# Substitutions in a nanobody against an Aquificales thiol-specific antioxidant protein

The target was the alkyl hydroperoxide reductase subunit C/thiol-specific antioxidant domain-containing protein from Aquificales.

Target sequence: MITKVGSQAPYFEFLDGIKGKNFYDLKQKYHIVIYKAKDDRLEEYEEEFEKANVKLIDYVQITTKNFLEQFGLDENGDFIILIDQYGTVQYVSNKVPSFNEIMNLISFAEDEGCCAL

Starting nanobody, numbered sequentially along the chain: EVQLVESGGGVVQPGGSLRLSCAASGFTVSNYYLAWYRQAAGIERELIASITRGGRPYYVDSVKGRFTISRDNSENTMYLQMNSLRAEDTGLYYCARLDLGDNGKIYWGQGTLVTVSS

Predicted starting complex, target first:
């Protein structure tokens, strides 16, 4: 089953620095950005993301097997997944937007509520 | 082929210092999440330090302030500077490349032994 925009994100686990965490550690607290990009520019903005209650997760931190398969994404390509603070998938793309574009997507999602698109 | 080769282990007195090296081949160190693990006798390998693709380090509490993970991209090498060594730091030290995504792979080096004893 392919997870679609507007549905609940599947469960996942990830390595946060040196600590194992999961989706429920973030739910109701953070917007979640999971991404893969050859260019590591998003990590430059990690503090800005944290100030905005956005958790930035590099795909290589995900410890859950077959996570990308659930989105129909290819591990060899770039991608981004945006999940709001209610666990709803708000955006999925095989192109990674800029920091400002991501923040605009988050702002749009908040204006439309937890289930909007 | 992905390879990781640790070096720099040895015998050192309590309070001493060692610098471990992890020479990588088959990949570029700055493209991956890298880590140091240690294994004391009779215990599972323990993640003690990691470094992100952007170079941000993380540590377990027991080594924070004493150990420094770093990398040199021009040498394609990761380091662990270990200061103020204690007897409980004795063990095998492994460097690792963390490909945790869909395949859940960790690429291990062979390990280098650190012995802290008087």
């Amino acid at each position: 089953m392919i997870t679609k925009v507007g549905s609940q994100a599947p469960y996942f686990e990830f390595l946060d620095g040196i600590k194992g965490k999961n989706f429920y550690d973030l739910k109701q607290k953070y917007h979640i950005v999971i991404y893969k990009a050859k260019d590591d520019r998003l990590e430059e903005y990690e503090e800005e993301f944290e100030k905005a209650n956005v958790k930035l997760i590099d795909y290589v931190q995900i410890t859950t097997k077959n996570f990308l398969e659930q989105f129909g994404l290819d591990e060899n390509g770039d991608f981004i997944i945006l999940i709001d603070q209610y666990g709803t998938v708000q955006y999925v793309s095989n192109k990674v937007p800029s920091f400002n574009e991501i923040m605009n997507l988050i702002s749009f999602a908040e204006d439309e509520g937890c289930c909007a698109l | 082929e992905v390879q990781l080769v640790e070096s720099g282990g040895g015998v050192v007195q309590p309070g001493g210092s060692l610098r471990l090296s992890c020479a990588a081949s088959g990949f570029t160190v700055s493209n991956y999440y890298l880590a140091w693990y240690r294994q004391a006798a009779g215990i599972e390998r323990e993640l003690i330090a990691s470094i992100t693709r952007g170079g941000r380090p993380y540590y377990v509490d027991s080594v924070k302030g004493r150990f420094t993970i770093s990398r040199d991209n021009s040498e394609n090498t990761m380091y662990l500077q270990m200061n103020s060594l204690r007897a409980e730091d004795t063990g095998l030290y492994y460097c690792a490349r963390l490909d945790l995504g869909d395949n859940g792979k960790i690429y291990w080096g062979q390990g280098t032994l650190v012995t802290v004893s008087s």

All structures and binding outcomes described here were predicted computationally, and none was measured.

## Round 1: Y58M and G101M

In the starting binder, Tyr58 of CDR2 rested against target Gly17, and Gly101 of CDR3 shared a backbone hydrogen bond with target Ile62. The Y58M/G101M mutant was predicted to bind far less avidly and was discarded. No reliable model of the complex emerged, so neither methionine could be singled out.

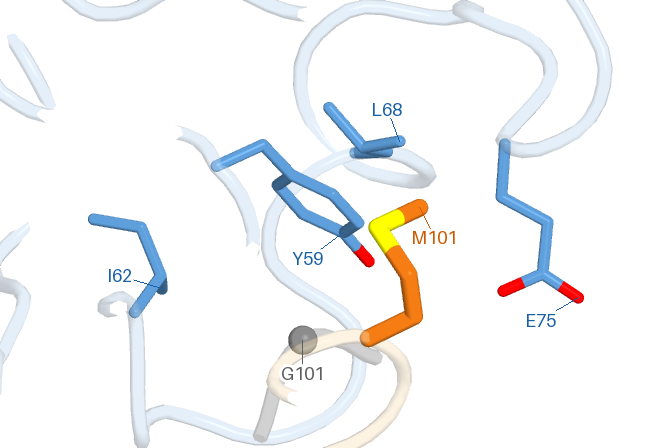
G101M laid onto the earlier pose near target Tyr59, Ile62, Leu68 and Glu75, with the old residue gray, the new one orange and target residues blue. Dashes in these pictures mark polar contacts in a single prediction; the discussion ignores those that don't recur across predictions.

## Round 2: Y33W and D102F

Binder Tyr33 (CDR1) contacted target Leu15 and Gln61, while Asp102 (CDR3) hydrogen-bonded to target Tyr59 and Phe67 near the like-charged Glu75. In the Y33W/D102F variant, predicted recognition was essentially intact, and the starting design was retained. Trp33 additionally reached target Gly17 and Val60, and Phe102 met target Lys36 and Tyr59. New packing may have balanced the lost hydrogen bonds.

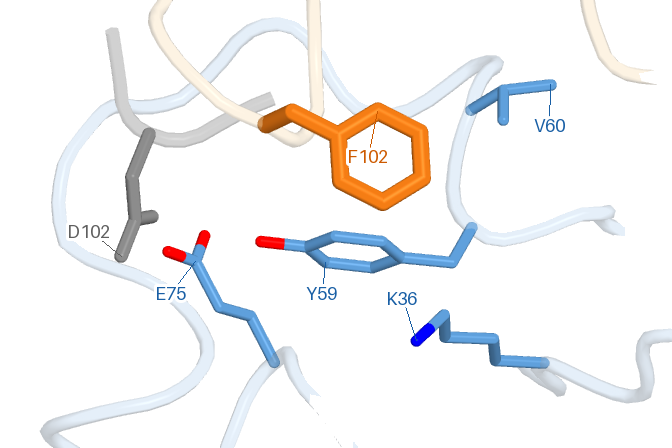
D102F, with the old binder laid onto the new pose, beside target Lys36, Tyr59, Val60 and Glu75.

## Round 3: R53K and Y58S

In CDR2, Arg53 formed a salt bridge with target Asp58 and bonded to the Ala37 backbone, while binder Tyr58 lay against target Gly17. With R53K and Y58S, the binder outperformed the start in prediction and became the best design so far.

Lys53 kept the salt bridge and contacted target Glu43, and Ser58 touched target Gly17 and Ile18. Binder Asn31 gained a hydrogen bond to target Arg41, and binder Arg56 a salt bridge to target Glu50. These gains plausibly outweighed the hydrogen bonds that binder Thr52 and Gly54 lost with target Glu43.

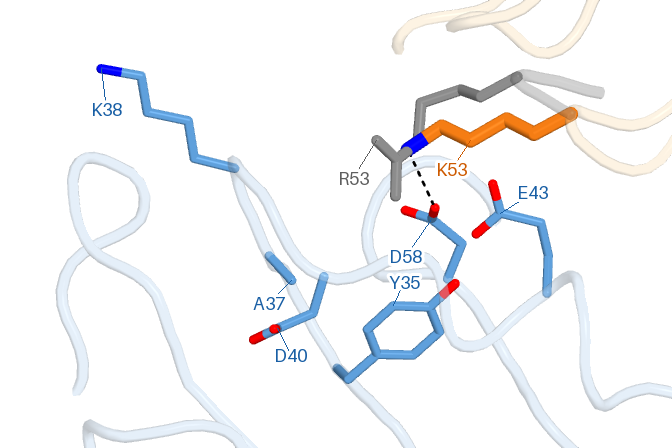
R53K among target Ala37, Asp40, Glu43 and Asp58.

## Round 4: N31Q and G101V

Binder Asn31 (CDR1) hydrogen-bonded to target Arg41, and Gly101 to the backbone of target Ile62. Together, N31Q and G101V pushed predicted binding sharply downward. Gln31 found no stable partner, and Val101 touched target Tyr59, Val60 and Ile62 without the backbone bond. Either broken bond could have contributed.

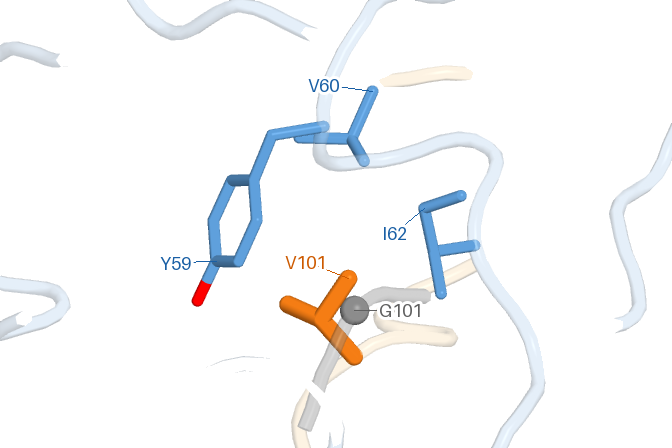
G101V beside target Tyr59, Val60 and Ile62.

## Round 5: S50T and G101L

Binder Ser50 (CDR2) and Gly101 bonded to the target backbone at Gly17 and Ile62, respectively. When modeled, S50T with G101L appeared to impair binding. Both bonds survived, and Leu101 added packing against target Tyr59, Ile62, Phe67 and Leu68. However, CDR1 lost its hydrogen bonds to target Arg41, suggesting that the added bulk shifted the binder.

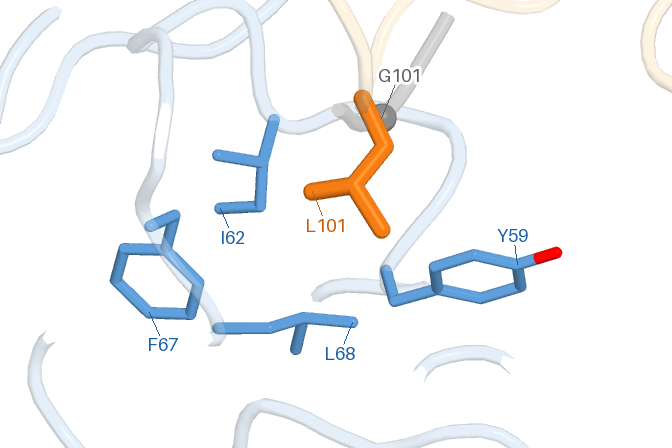
G101L among target Tyr59, Ile62, Phe67 and Leu68.

## Round 6: Y33Q and N103R

Binder Tyr33 lay against target Leu15 and Gln61 and bonded to the Gly17 backbone, while Asn103 (CDR3) bonded to target Glu75. The Y33Q/N103R mutant was expected to bind less avidly than the best design so far. Gln33 only grazed the patch the ring had covered, and Arg103 made no lasting contact despite a charge complementary to target Glu75. Both losses may have mattered.

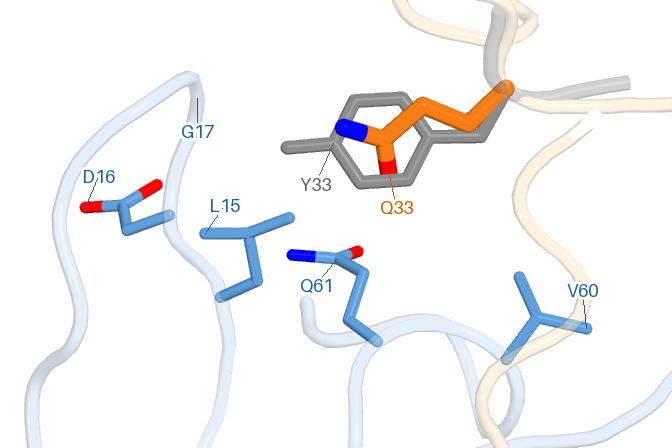
Y33Q facing target Leu15, Gly17, Val60 and Gln61.

## Round 7: S30R and G101V

Binder Ser30 (CDR1) and Gly101 used their backbones to bond to target Arg41 and Ile62, respectively. In the S30R/G101V variant, predicted recognition was poorer. Arg30 brought a positive charge against target Arg41. Val101 kept its backbone bond, but neighboring Asp102 lost one to target Tyr59. Charge repulsion and crowding in CDR3 were both plausible causes.

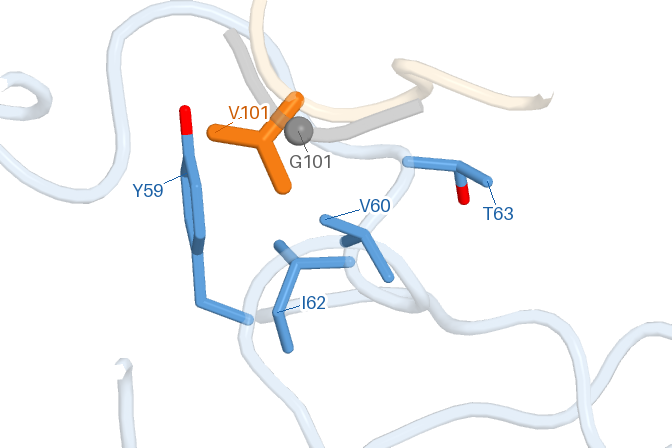
G101V near target Tyr59, Val60, Ile62 and Thr63.

## Round 8: Y33F and D102R

Binder Tyr33 bonded to target Gly17, and Asp102 to target Tyr59 and Phe67. Assessed computationally, the Y33F/D102R binder underperformed the best design so far. Lacking the hydroxyl, Phe33 retained only target Val60 and Gln61. Arg102 merely leaned on target Glu75, which lost its bond to binder Asn103. The missing hydrogen bonds probably accounted for the decline.

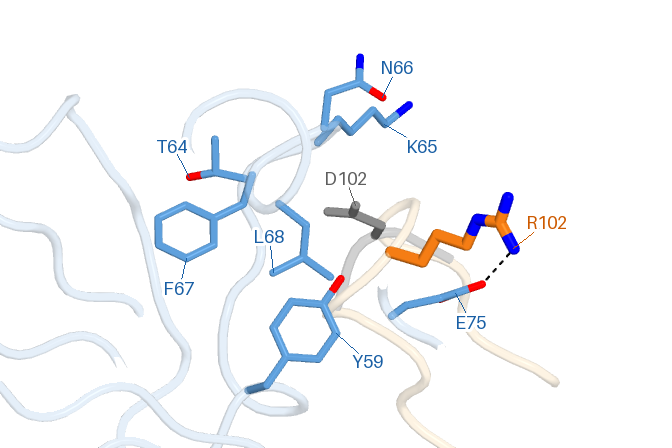
D102R near target Tyr59, Asn66, Phe67 and Glu75.

## Round 9: Y59G and D102E

The binder's own Tyr59 (CDR2) only brushed target Ile18, whereas Asp102 engaged target Tyr59, Asn66 and Phe67. Y59G and D102E moved predicted binding downward. The longer Glu102 bonded to the target backbone at Leu68 instead of Phe67, and CDR1 lost its bonds to target Arg41. The pose may have shifted, or glycine may have loosened CDR2.

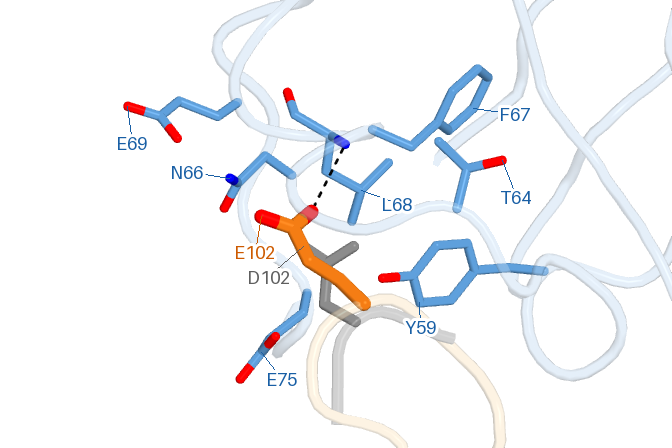
D102E near target Tyr59, Asn66, Phe67 and Leu68.

## Round 10: S30W and G101V

The backbones of binder Ser30 and Gly101 held target Arg41 and Ile62. Modeling indicated that S30W with G101V impaired binding severely. Trp30 scarcely reached target Arg41, and although Val101 kept its backbone bond, adjacent Leu100 left target Leu15. The salt bridge to target Glu50 also disappeared. Every replacement of Gly101 had accompanied a decline, suggesting that a side chain fitted poorly there, though none was tested alone.

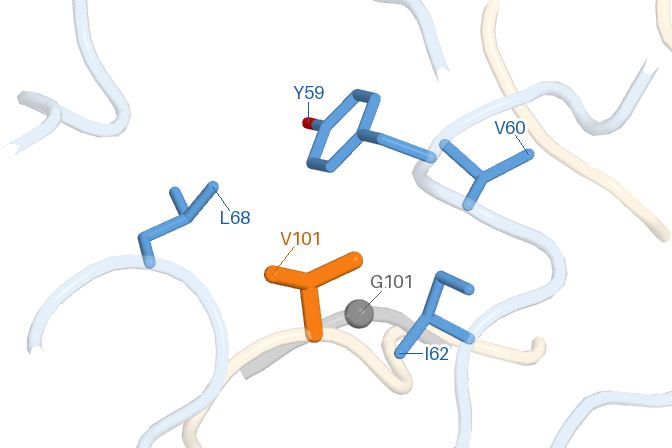
G101V among target Tyr59, Val60, Ile62 and Leu68.

## Round 11: Y33D and Y59F

Binder Tyr33 covered target Leu15, Gly17 and Gln61, while binder Tyr59 skimmed target Ile18. The Y33D/Y59F mutant was predicted to bind much less avidly than the best design so far. It could not be placed reliably on the target. Exchanging a ring for a short, charged side chain on a partly nonpolar patch was the likelier cause.

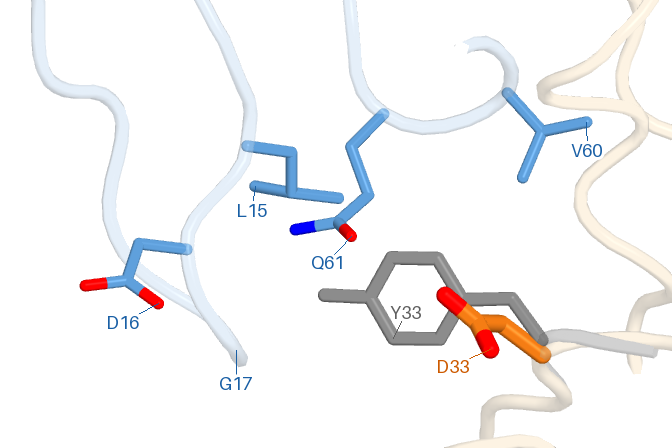
Y33D laid onto the earlier pose beside target Leu15, Asp16, Gly17 and Gln61.

## Round 12: D102I and N103K

In CDR3, Asp102 hydrogen-bonded to target Tyr59 and Phe67, and Asn103 to target Glu75. In the D102I/N103K variant, computed recognition was far poorer. Removing two adjacent hydrogen-bonding residues may have unsettled the loop, but no dependable structure was available to show this.

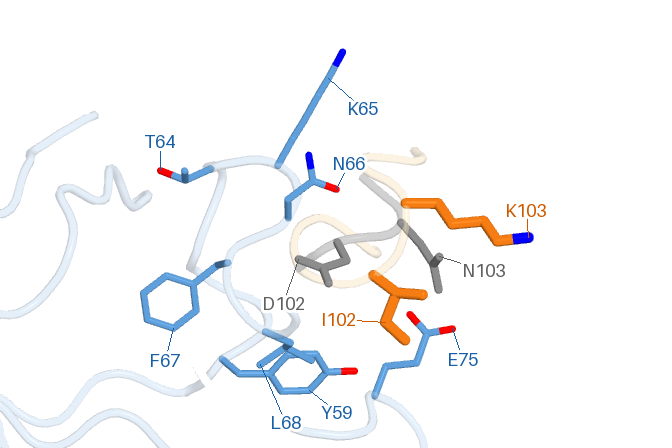
D102I and N103K with target Tyr59, Asn66, Phe67 and Glu75.

## Round 13: S30G and D102F

Binder Ser30 made a backbone bond to target Arg41, and Asp102 formed its hydrogen bonds close to the negative charge of target Glu75. The S30G/D102F binder outperformed the best design so far in prediction, and both substitutions were carried forward.

Gly30 preserved the bond, which needed no side chain. Phe102 settled against target Lys36, Tyr59, Val60 and Glu75, and binder Gly101 gained backbone bonds to target Tyr59 and Val60. Aromatic packing, closer backbone pairing and relief of repulsion probably outweighed the lost polar contacts, including that of binder Asn103. Since D102F had brought no net gain alongside Y33W, the accompanying changes apparently mattered.

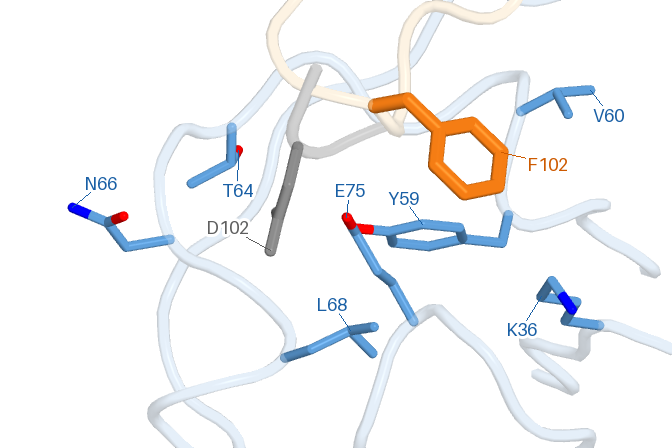
D102F among target Lys36, Tyr59, Val60 and Glu75.

## Round 14: Y59M and F102R

Binder Tyr59 lay at the fringe by target Ile18, while the new Phe102 contacted target Lys36, Tyr59, Val60 and Glu75. Y59M and F102R drove predicted binding downward. Met59 stayed peripheral. Arg102 formed a salt bridge with target Glu75 and a hydrogen bond to target Tyr59, but these seemingly could not replace the ring's broader packing.

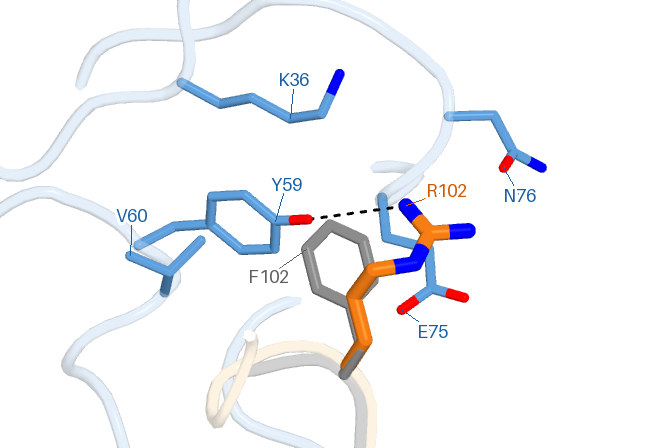
F102R beside target Lys36, Tyr59, Val60 and Glu75.

## Round 15: Y32H and Y59F

Binder Tyr32 (CDR1) had no persistent target contact, and binder Tyr59 only grazed target Ile18. When modeled, Y32H with Y59F appeared to enhance binding, giving a new best design so far. Neither new residue engaged the target more closely, although binder Lys53 gained packing against target Asp58. The contacts did not clearly explain the improvement.

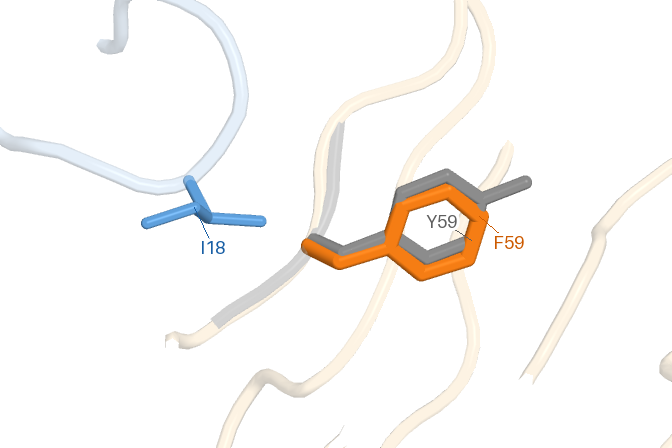
Y59F beside target Ile18.

## Round 16: K53S and L100I

Binder Lys53 formed a salt bridge with target Asp58 and contacted Arg41 and Glu43. Leu100 (CDR3) touched target Leu15 and Thr63 and paired with the backbone of target Val60. The K53S/L100I mutant was expected to bind far less avidly and was discarded. No trustworthy pose emerged; the lost charge, or isoleucine's branching near the paired backbone, could have been responsible.

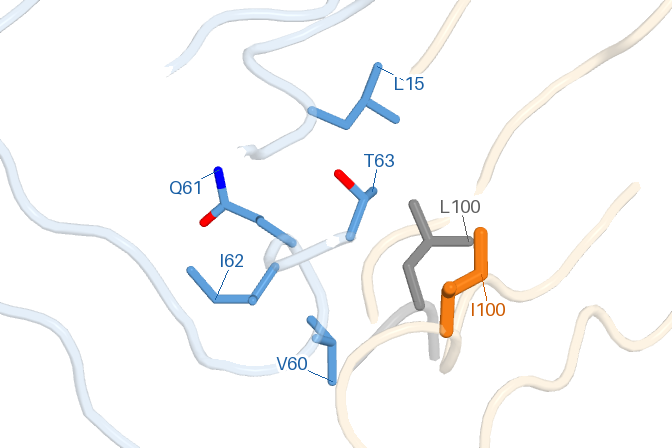
L100I laid onto the earlier pose near target Leu15, Val60 and Thr63.

## The design with S30G, Y32H, R53K, Y58S, Y59F and D102F

The best design overall came from round 15 and retained the substitutions of rounds 3 and 13. It was predicted to bind far better than the start, with a confidently modeled interface.

Final sequence: EVQLVESGGGVVQPGGSLRLSCAASGFTVGNHYLAWYRQAAGIERELIASITKGGRPSFVDSVKGRFTISRDNSENTMYLQMNSLRAEDTGLYYCARLDLGFNGKIYWGQGTLVTVSS

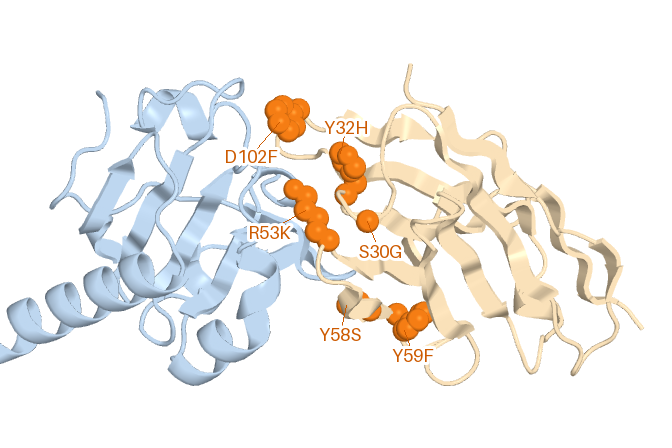
The final complex, with the target pale blue, the binder pale orange and side chains that differ from the start as orange spheres.

In CDR3, the predictions favored backbone pairing with target Val60 and Ile62, supported by leucine at binder position 100, glycine at 101 and phenylalanine at 102. In CDR2, they favored positive side chains at 53 and 56, facing target Asp58, Glu46 and Glu50. The target patch of Leu15, Gly17 and Ile18 was served by a hydrogen-bonding aromatic residue at binder position 33, serines at 50 and 58, and the nonpolar framework residues Leu47 and Val60. Binder Gly30 and Asn31 held target Arg41.

The predictions disfavored added bulk at binder positions 30 and 101, glutamine, aspartate or phenylalanine at 33, serine at 53, arginine, glutamate or isoleucine at 102, and positive charge at 103. Because substitutions always came in pairs, each preference remained an inference. Overall, the favored designs added packing while preserving the salt bridges and the CDR3 backbone pairing.